# A nanobody against an Amycolatopsis CdiI immunity protein

A phenylalanine ring projects from a helix, among acidic side chains, on the surface of our target, a CdiI immunity protein domain-containing protein from Amycolatopsis. The binder facing it is a nanobody.

Target sequence: MNEHASPEEQRVDALRDLVQCRRPVRDAVAVLAGYKWDSDVELVNLTRADATRVLRGYLSGALTAEEAQRWAEALEVRDDVGREQGFEDELTEFVFEMATPEVAGTLTSQRAEQWLNAFGRNTAEDCRS

Starting nanobody: QVQLVESGGGLVQAGGSLRLSCAASGFDSGSYIMHWYRQAPGKEREWVAAIFMGTGTTHYADSVKGRFTISRDNAKNTVYLQMNSLKPEDTAVYYCNVEDLRGGRARYDYWGQGTQVTVSA

Predicted starting complex, target first:
Amino acid sequence: MNEHASPEEQRVDALRDLVQCRRPVRDAVAVLAGYKWDSDVELVNLTRADATRVLRGYLSGALTAEEAQRWAEALEVRDDVGREQGFEDELTEFVFEMATPEVAGTLTSQRAEQWLNAFGRNTAEDCRS
Amino acid sequence: QVQLVESGGGLVQAGGSLRLSCAASGFDSGSYIMHWYRQAPGKEREWVAAIFMGTGTTHYADSVKGRFTISRDNAKNTVYLQMNSLKPEDTAVYYCNVEDLRGGRARYDYWGQGTQVTVSA
């Protein structure tokens, strides 16, 4: 934790640790348990890059299906985490599916690859817009 | 306030078909998921199918895949469950449920009253 960070900056950094998988999911969730989950404003956005990072982590074996589920569950309940503009429905569906295996099934390599394809990878098009 | 009204249940012979409807009212948002659940006598309520009203993506329980189709009519804010190749084990009260996905916390706060489906051998 940055000793010079304000309490609000510490909350934002803790949110980035979860969203961007900067720490093991269990540890990031434990830190966030000490903060409010609601907010009048979205402090951090979940992006397609963040989703892609988790999906690739699952495919490589760096994350288990259970860890990916816990990551998604933690995000799904928070008002202070928004969604990348223009991709709100897709990212909301993705998070729900990952968090809700009783509906969508446990994450598989095939499903992870389908999501990676759906989110695309053309950063040059993103830069032109 | 949210209201859900199921219809279309009835008695049908095994191998037959029924189409259930769930009409929803009182929603201000388009980002929600509608579910069908069922409950047979003496059993726990079982999830059957879901549809994302915003994207149209569907999910099914393994026990109904290939036989049931969930669909939507967004203009009428209505969801349908087409049930084909019905079996006696599909006999249950079928419930519609809505889950609002915006705001970070979903509640199963809104349930219809249910519609009875009885499949005779």

That ring is target Phe96, and binder Ile33, Phe52 and Leu101 gather around it. Numbering runs sequentially along each chain, not by an antibody scheme. Every structure and every effect on binding described here comes from computation, not experiment. Each variant is built on, and compared with, the best design so far, called the template.

## 1. E99L

Binder Glu99, in CDR3, only grazes target Phe96. What happens with leucine there?

The predicted effect is strongly negative. The variant has no reliable placement on the target, and so light an original contact does not explain why.

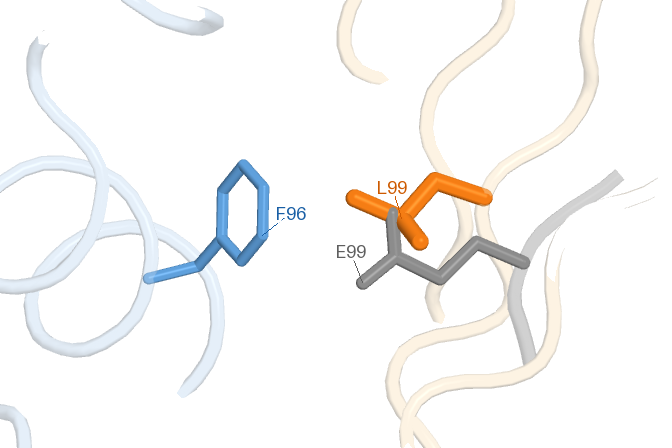
E99L beside target Phe96, with the old side chain gray, the new one orange and target residues blue. The close-ups each come from a single predicted structure, whose polar contacts are dashed; the description keeps to bonds found in a majority of the models.

## 2. R105I

Binder Arg105, also in CDR3, lies against target Trp37. How does isoleucine compare?

It scores below the template, and the complex becomes uncertain. Arginine can lay its flat, charged end on an aromatic ring and complement nearby acidic groups, which isoleucine probably cannot match.

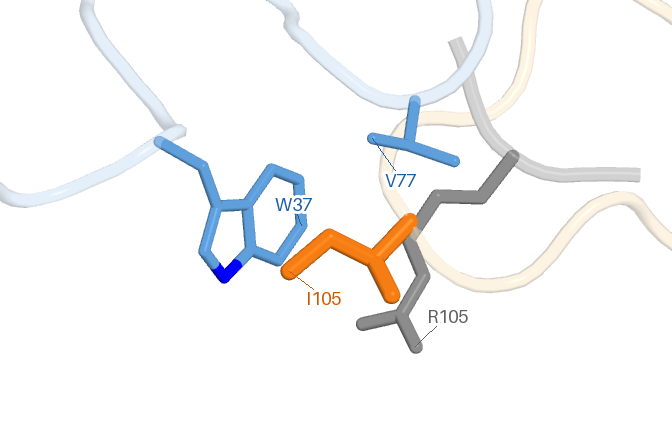
R105I laid onto the earlier design's pose, with target Trp37 and Val77.

## 3. E99Y

What if binder Glu99, at the fringe of target Phe96, becomes an aromatic tyrosine?

The mutation is predicted to be deleterious, though less so than leucine. No dependable pose emerges. Both replacements remove a carboxylate, which may help organize this arginine-rich loop.

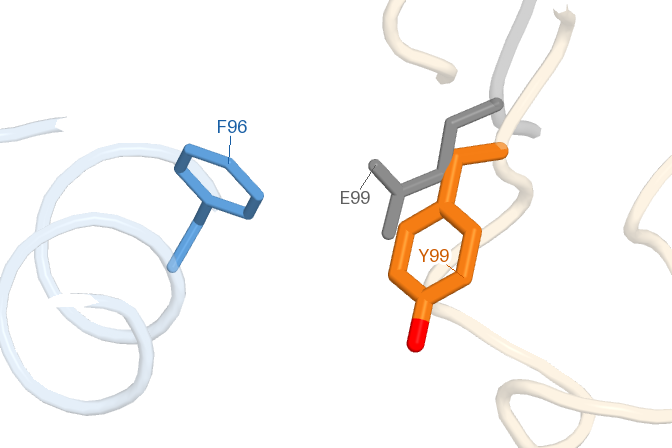
E99Y beside target Phe96.

## 4. G104F

Binder Gly104 in CDR3 skims target Glu76, Val77, Arg78 and Asp79. What does a phenylalanine do here?

It is predicted to be beneficial, and G104F joins the template. The ring nestles among target Leu46, Glu76, Arg83, Leu91, Thr92 and Val95, while binder His59 gains a hydrogen bond to target Glu97. The likely gain comes from filling a largely hydrophobic pocket that glycine leaves empty.

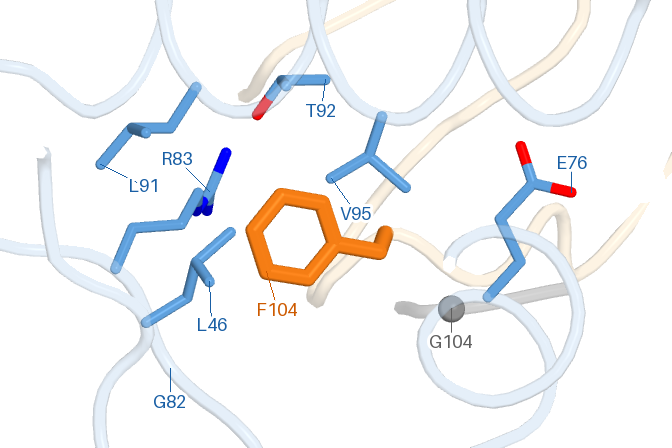
G104F among target Leu46, Glu76, Arg83, Leu91, Thr92 and Val95.

## 5. F52Y

Binder Phe52 in CDR2 rests on target Glu93 and Phe96. How much does the one extra hydroxyl of tyrosine matter?

The variant scores far below the template and cannot be placed with confidence. The hydroxyl may crowd the target helix or become buried without a suitable partner.

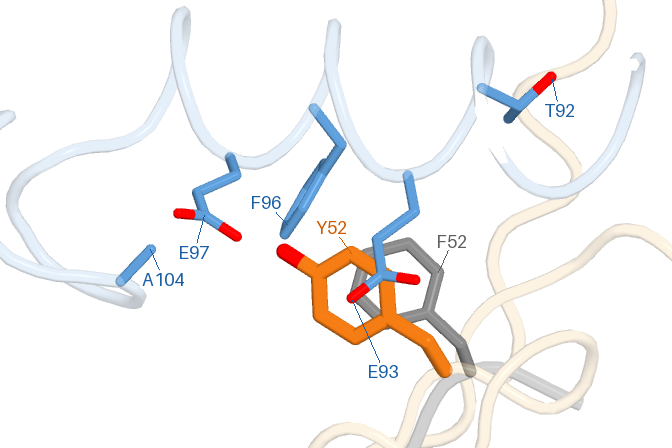
F52Y with target Thr92, Glu93, Phe96, Glu97 and Ala104.

## 6. H59V

Binder His59 in CDR2 hydrogen-bonds to target Glu97 and touches Val103 and Ala104. What follows from swapping it for valine?

The predicted effect is large and negative, leaving the binding mode unresolved. Valine is shorter and its side chain cannot hydrogen-bond, so it probably fails to span this partly polar patch.

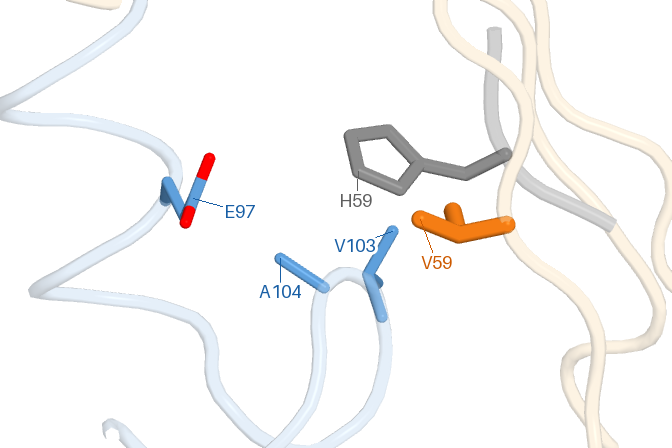
H59V with target Glu97, Val103 and Ala104.

## 7. I33F

Binder Ile33 in CDR1 contacts target Phe96. What if phenylalanine takes its place, ring facing ring?

The mutation is predicted to be neutral and is not kept. Phe33 reaches both target Thr92 and Phe96. Binder Phe52 trades Phe96 for target Asp89 and Thr92, and binder Arg102 gains a hydrogen bond to the backbone of target Ser39. Meanwhile binder Ser31 leaves Thr92, and His59 loses its bond to target Glu97. Gains and losses seem to cancel.

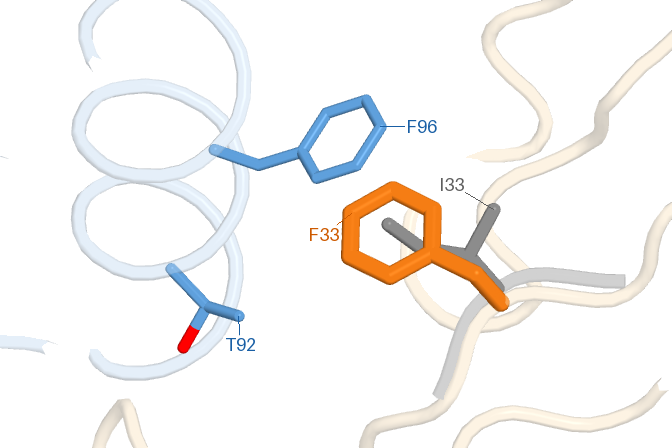
I33F with target Thr92 and Phe96.

## 8. L101E

Binder Leu101 in CDR3 covers target Thr92 and Phe96. How does glutamate fare there?

It scores far below the template, with no trustworthy structure. Burying a charge against a nonpolar ring is probably costly, especially on an already acidic surface.

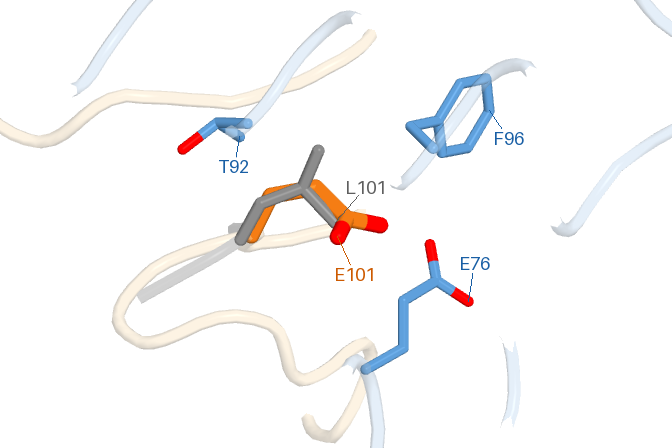
L101E with target Glu76, Thr92 and Phe96.

## 9. F104E

Binder Phe104 occupies the pocket lined by target Leu46, Leu91 and Val95, with Arg83 alongside. What would glutamate do there?

It is predicted to be strongly deleterious, and the pose is uncertain. Any attraction to Arg83 is presumably outweighed by lost hydrophobic packing and the nearness of target Glu76.

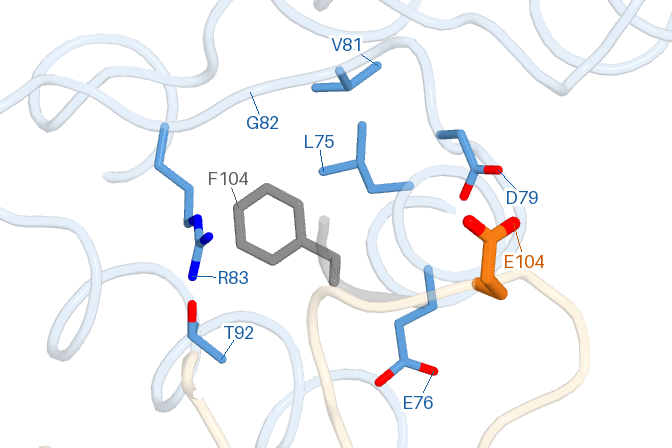
F104E laid onto the earlier design's pose, near target Leu75, Glu76, Asp79, Val81, Arg83 and Thr92.

## 10. R105S

In the current template, binder Arg105 leans on target Trp37 and Glu76 and forms a salt bridge with Asp79. What about a small, polar serine?

The predicted effect is strongly negative, and no clear docking remains. With isoleucine also scoring lower, the position appears to need arginine's reach, its charge, or both.

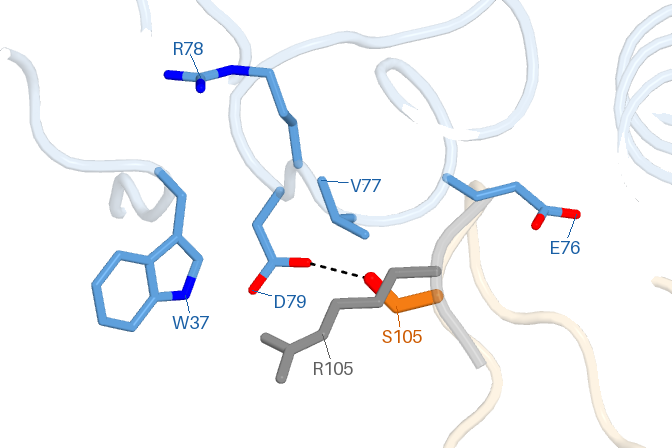
R105S with target Trp37, Glu76, Val77, Arg78 and Asp79.

## 11. R107P

Binder Arg107 in CDR3 also forms a salt bridge with target Asp79. What does proline change?

This variant falls far below the template and lacks a convincing pose. Proline both removes the charge and constrains the backbone, and either could be responsible.

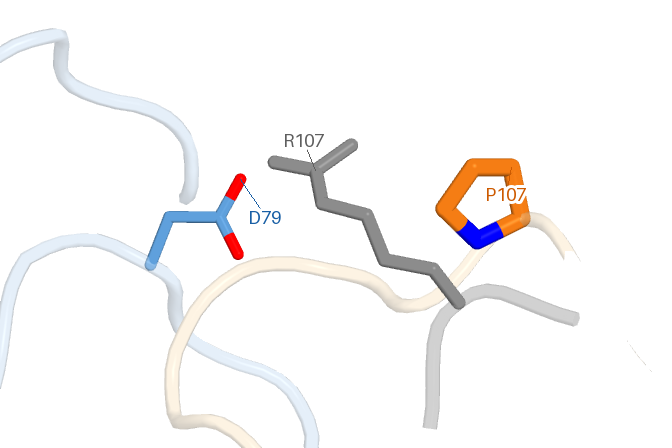
R107P laid onto the earlier design's pose, with target Asp79.

## 12. F104S

Suppose binder Phe104, seated against target Leu46, Leu91 and Val95, becomes serine. Where does the variant land?

It scores below the template. Serine merely brushes target Asp79, binder Ser31 parts from target Thr92, and binder His59 loses its hydrogen bond to target Glu97. Leaving the pocket empty seems costly, though less so than offering it a negative charge.

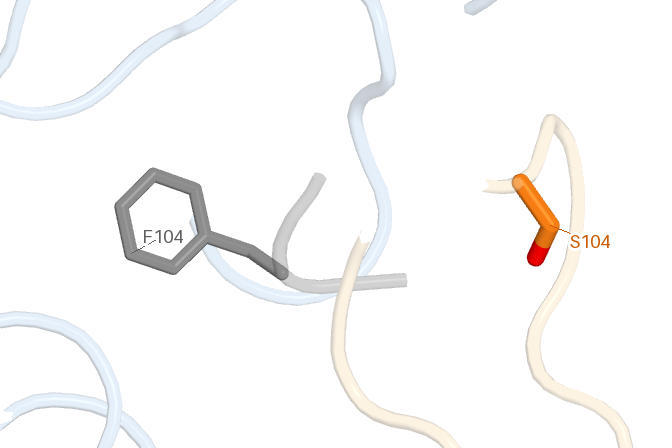
F104S, with the old binder laid onto the new pose and no target residue near enough to draw.

## 13. R107E

Binder Arg107 pairs with target Asp79. What if glutamate reverses its charge?

The mutation is predicted to be highly deleterious, with no settled arrangement of the two proteins. Attraction likely turns into repulsion. Taken with proline, this suggests that the positive charge matters.

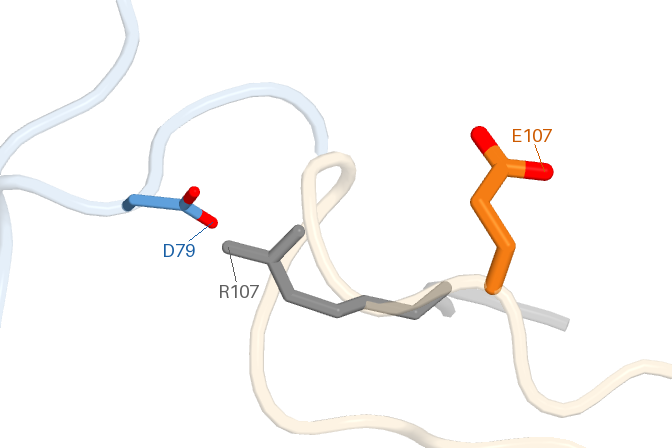
R107E laid onto the earlier design's pose, with target Asp79.

## 14. E99I

Binder Glu99 still makes only glancing contact with target Phe96. How does isoleucine do, now that Phe104 is in the template?

The predicted effect is sharply negative, and the placement is unreliable. Three uncharged replacements have now scored lower, hinting at a role within the nanobody that target contacts do not reveal.

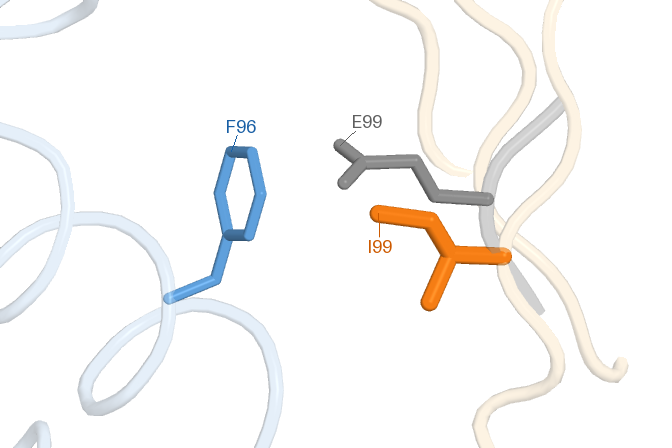
E99I beside target Phe96.

## 15. T55Q

Binder Thr55 in CDR2 sits against target Asp89 and Glu93, hydrogen-bonding to the latter. What happens with glutamine, polar too but longer?

The variant scores far below the template and yields no well-defined complex. Threonine's short side chain probably holds its hydroxyl at a distance that a flexible amide overshoots.

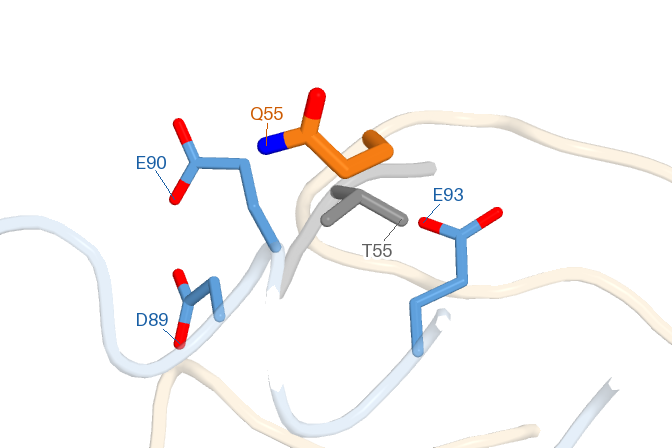
T55Q with target Asp89, Glu90 and Glu93.

## 16. M53S

Binder Met53 in CDR2 has no consistent contact with the target. Does changing it to serine make a difference?

The predicted effect is positive, and M53S is carried forward. Ser53 makes no lasting contact either. Elsewhere, binder Arg102 gains a hydrogen bond to the backbone of target Ser39, binder Ser31 loses contact with target Asp89 and Thr92, and binder His59 loses its bond to target Glu97. The loops may settle differently, but these contacts alone do not explain the gain.

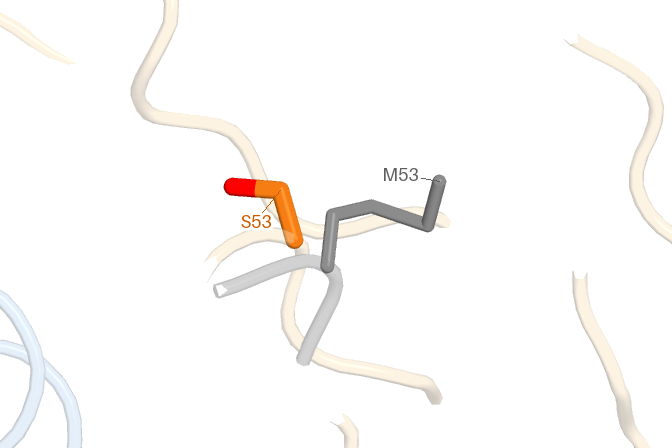
M53S, with no target residue close enough to draw.

## 17. Y32R

Binder Tyr32 in CDR1 likewise has no regular partner on the target. What does arginine do in its place?

It is predicted to be beneficial, and Y32R enters the template. Arg32 forms no persistent contact, so the reason is unclear. Longer-range attraction to the acidic target is one possibility.

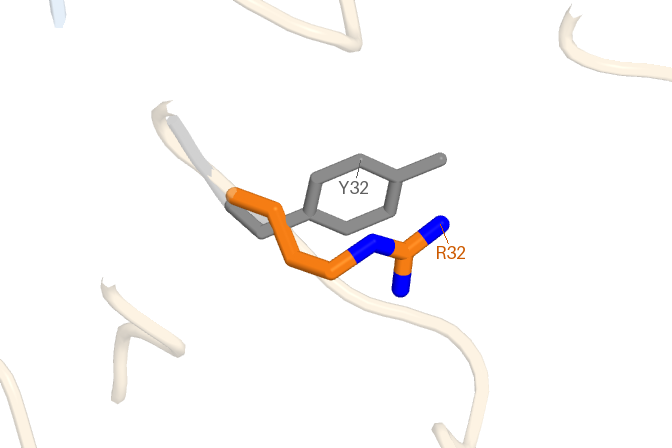
Y32R, with no target residue close enough to draw.

## What the target favors

The best design combines G104F, M53S and Y32R. It scores far above the starting nanobody, and its interface is predicted with confidence.

Final nanobody: QVQLVESGGGLVQAGGSLRLSCAASGFDSGSRIMHWYRQAPGKEREWVAAIFSGTGTTHYADSVKGRFTISRDNAKNTVYLQMNSLKPEDTAVYYCNVEDLRGFRARYDYWGQGTQVTVSA

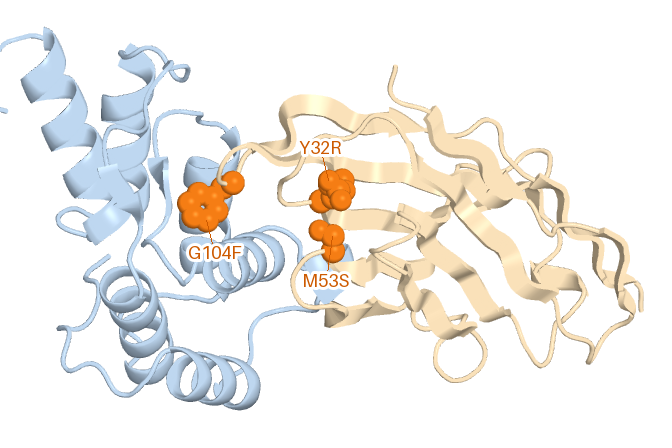
The final complex, with the target pale blue, the binder pale orange and the side chains changed by Y32R, M53S and G104F as orange spheres.

The predictions favor a large hydrophobic side chain at binder position 104, where phenylalanine fills the pocket around target Leu46, Leu75, Val81, Leu91 and Val95. They also favor nonpolar cover for target Phe96 from binder Phe52, Leu101 and position 33, which accepts isoleucine or phenylalanine. Beside this patch, binder Thr55 and Thr57 offer short hydrogen-bond donors to target Glu93, while binder Trp47 and His59 meet target Val103.

Around target Asp79, the predictions favor positive charge. Binder Arg102 and Arg105 form the salt bridges in the final model, and Arg107 tolerates neither tested replacement, although its own bridge is not among the final contacts. Away from direct contact, serine at binder position 53 and arginine at 32 are preferred.

The changes to avoid, by these predictions, are acidic residues at binder positions 101, 104 and 107, a small side chain at 104, a hydroxyl on Phe52, a longer side chain at 55, shorter ones at 59 and 105, and hydrophobic or aromatic replacements for Glu99.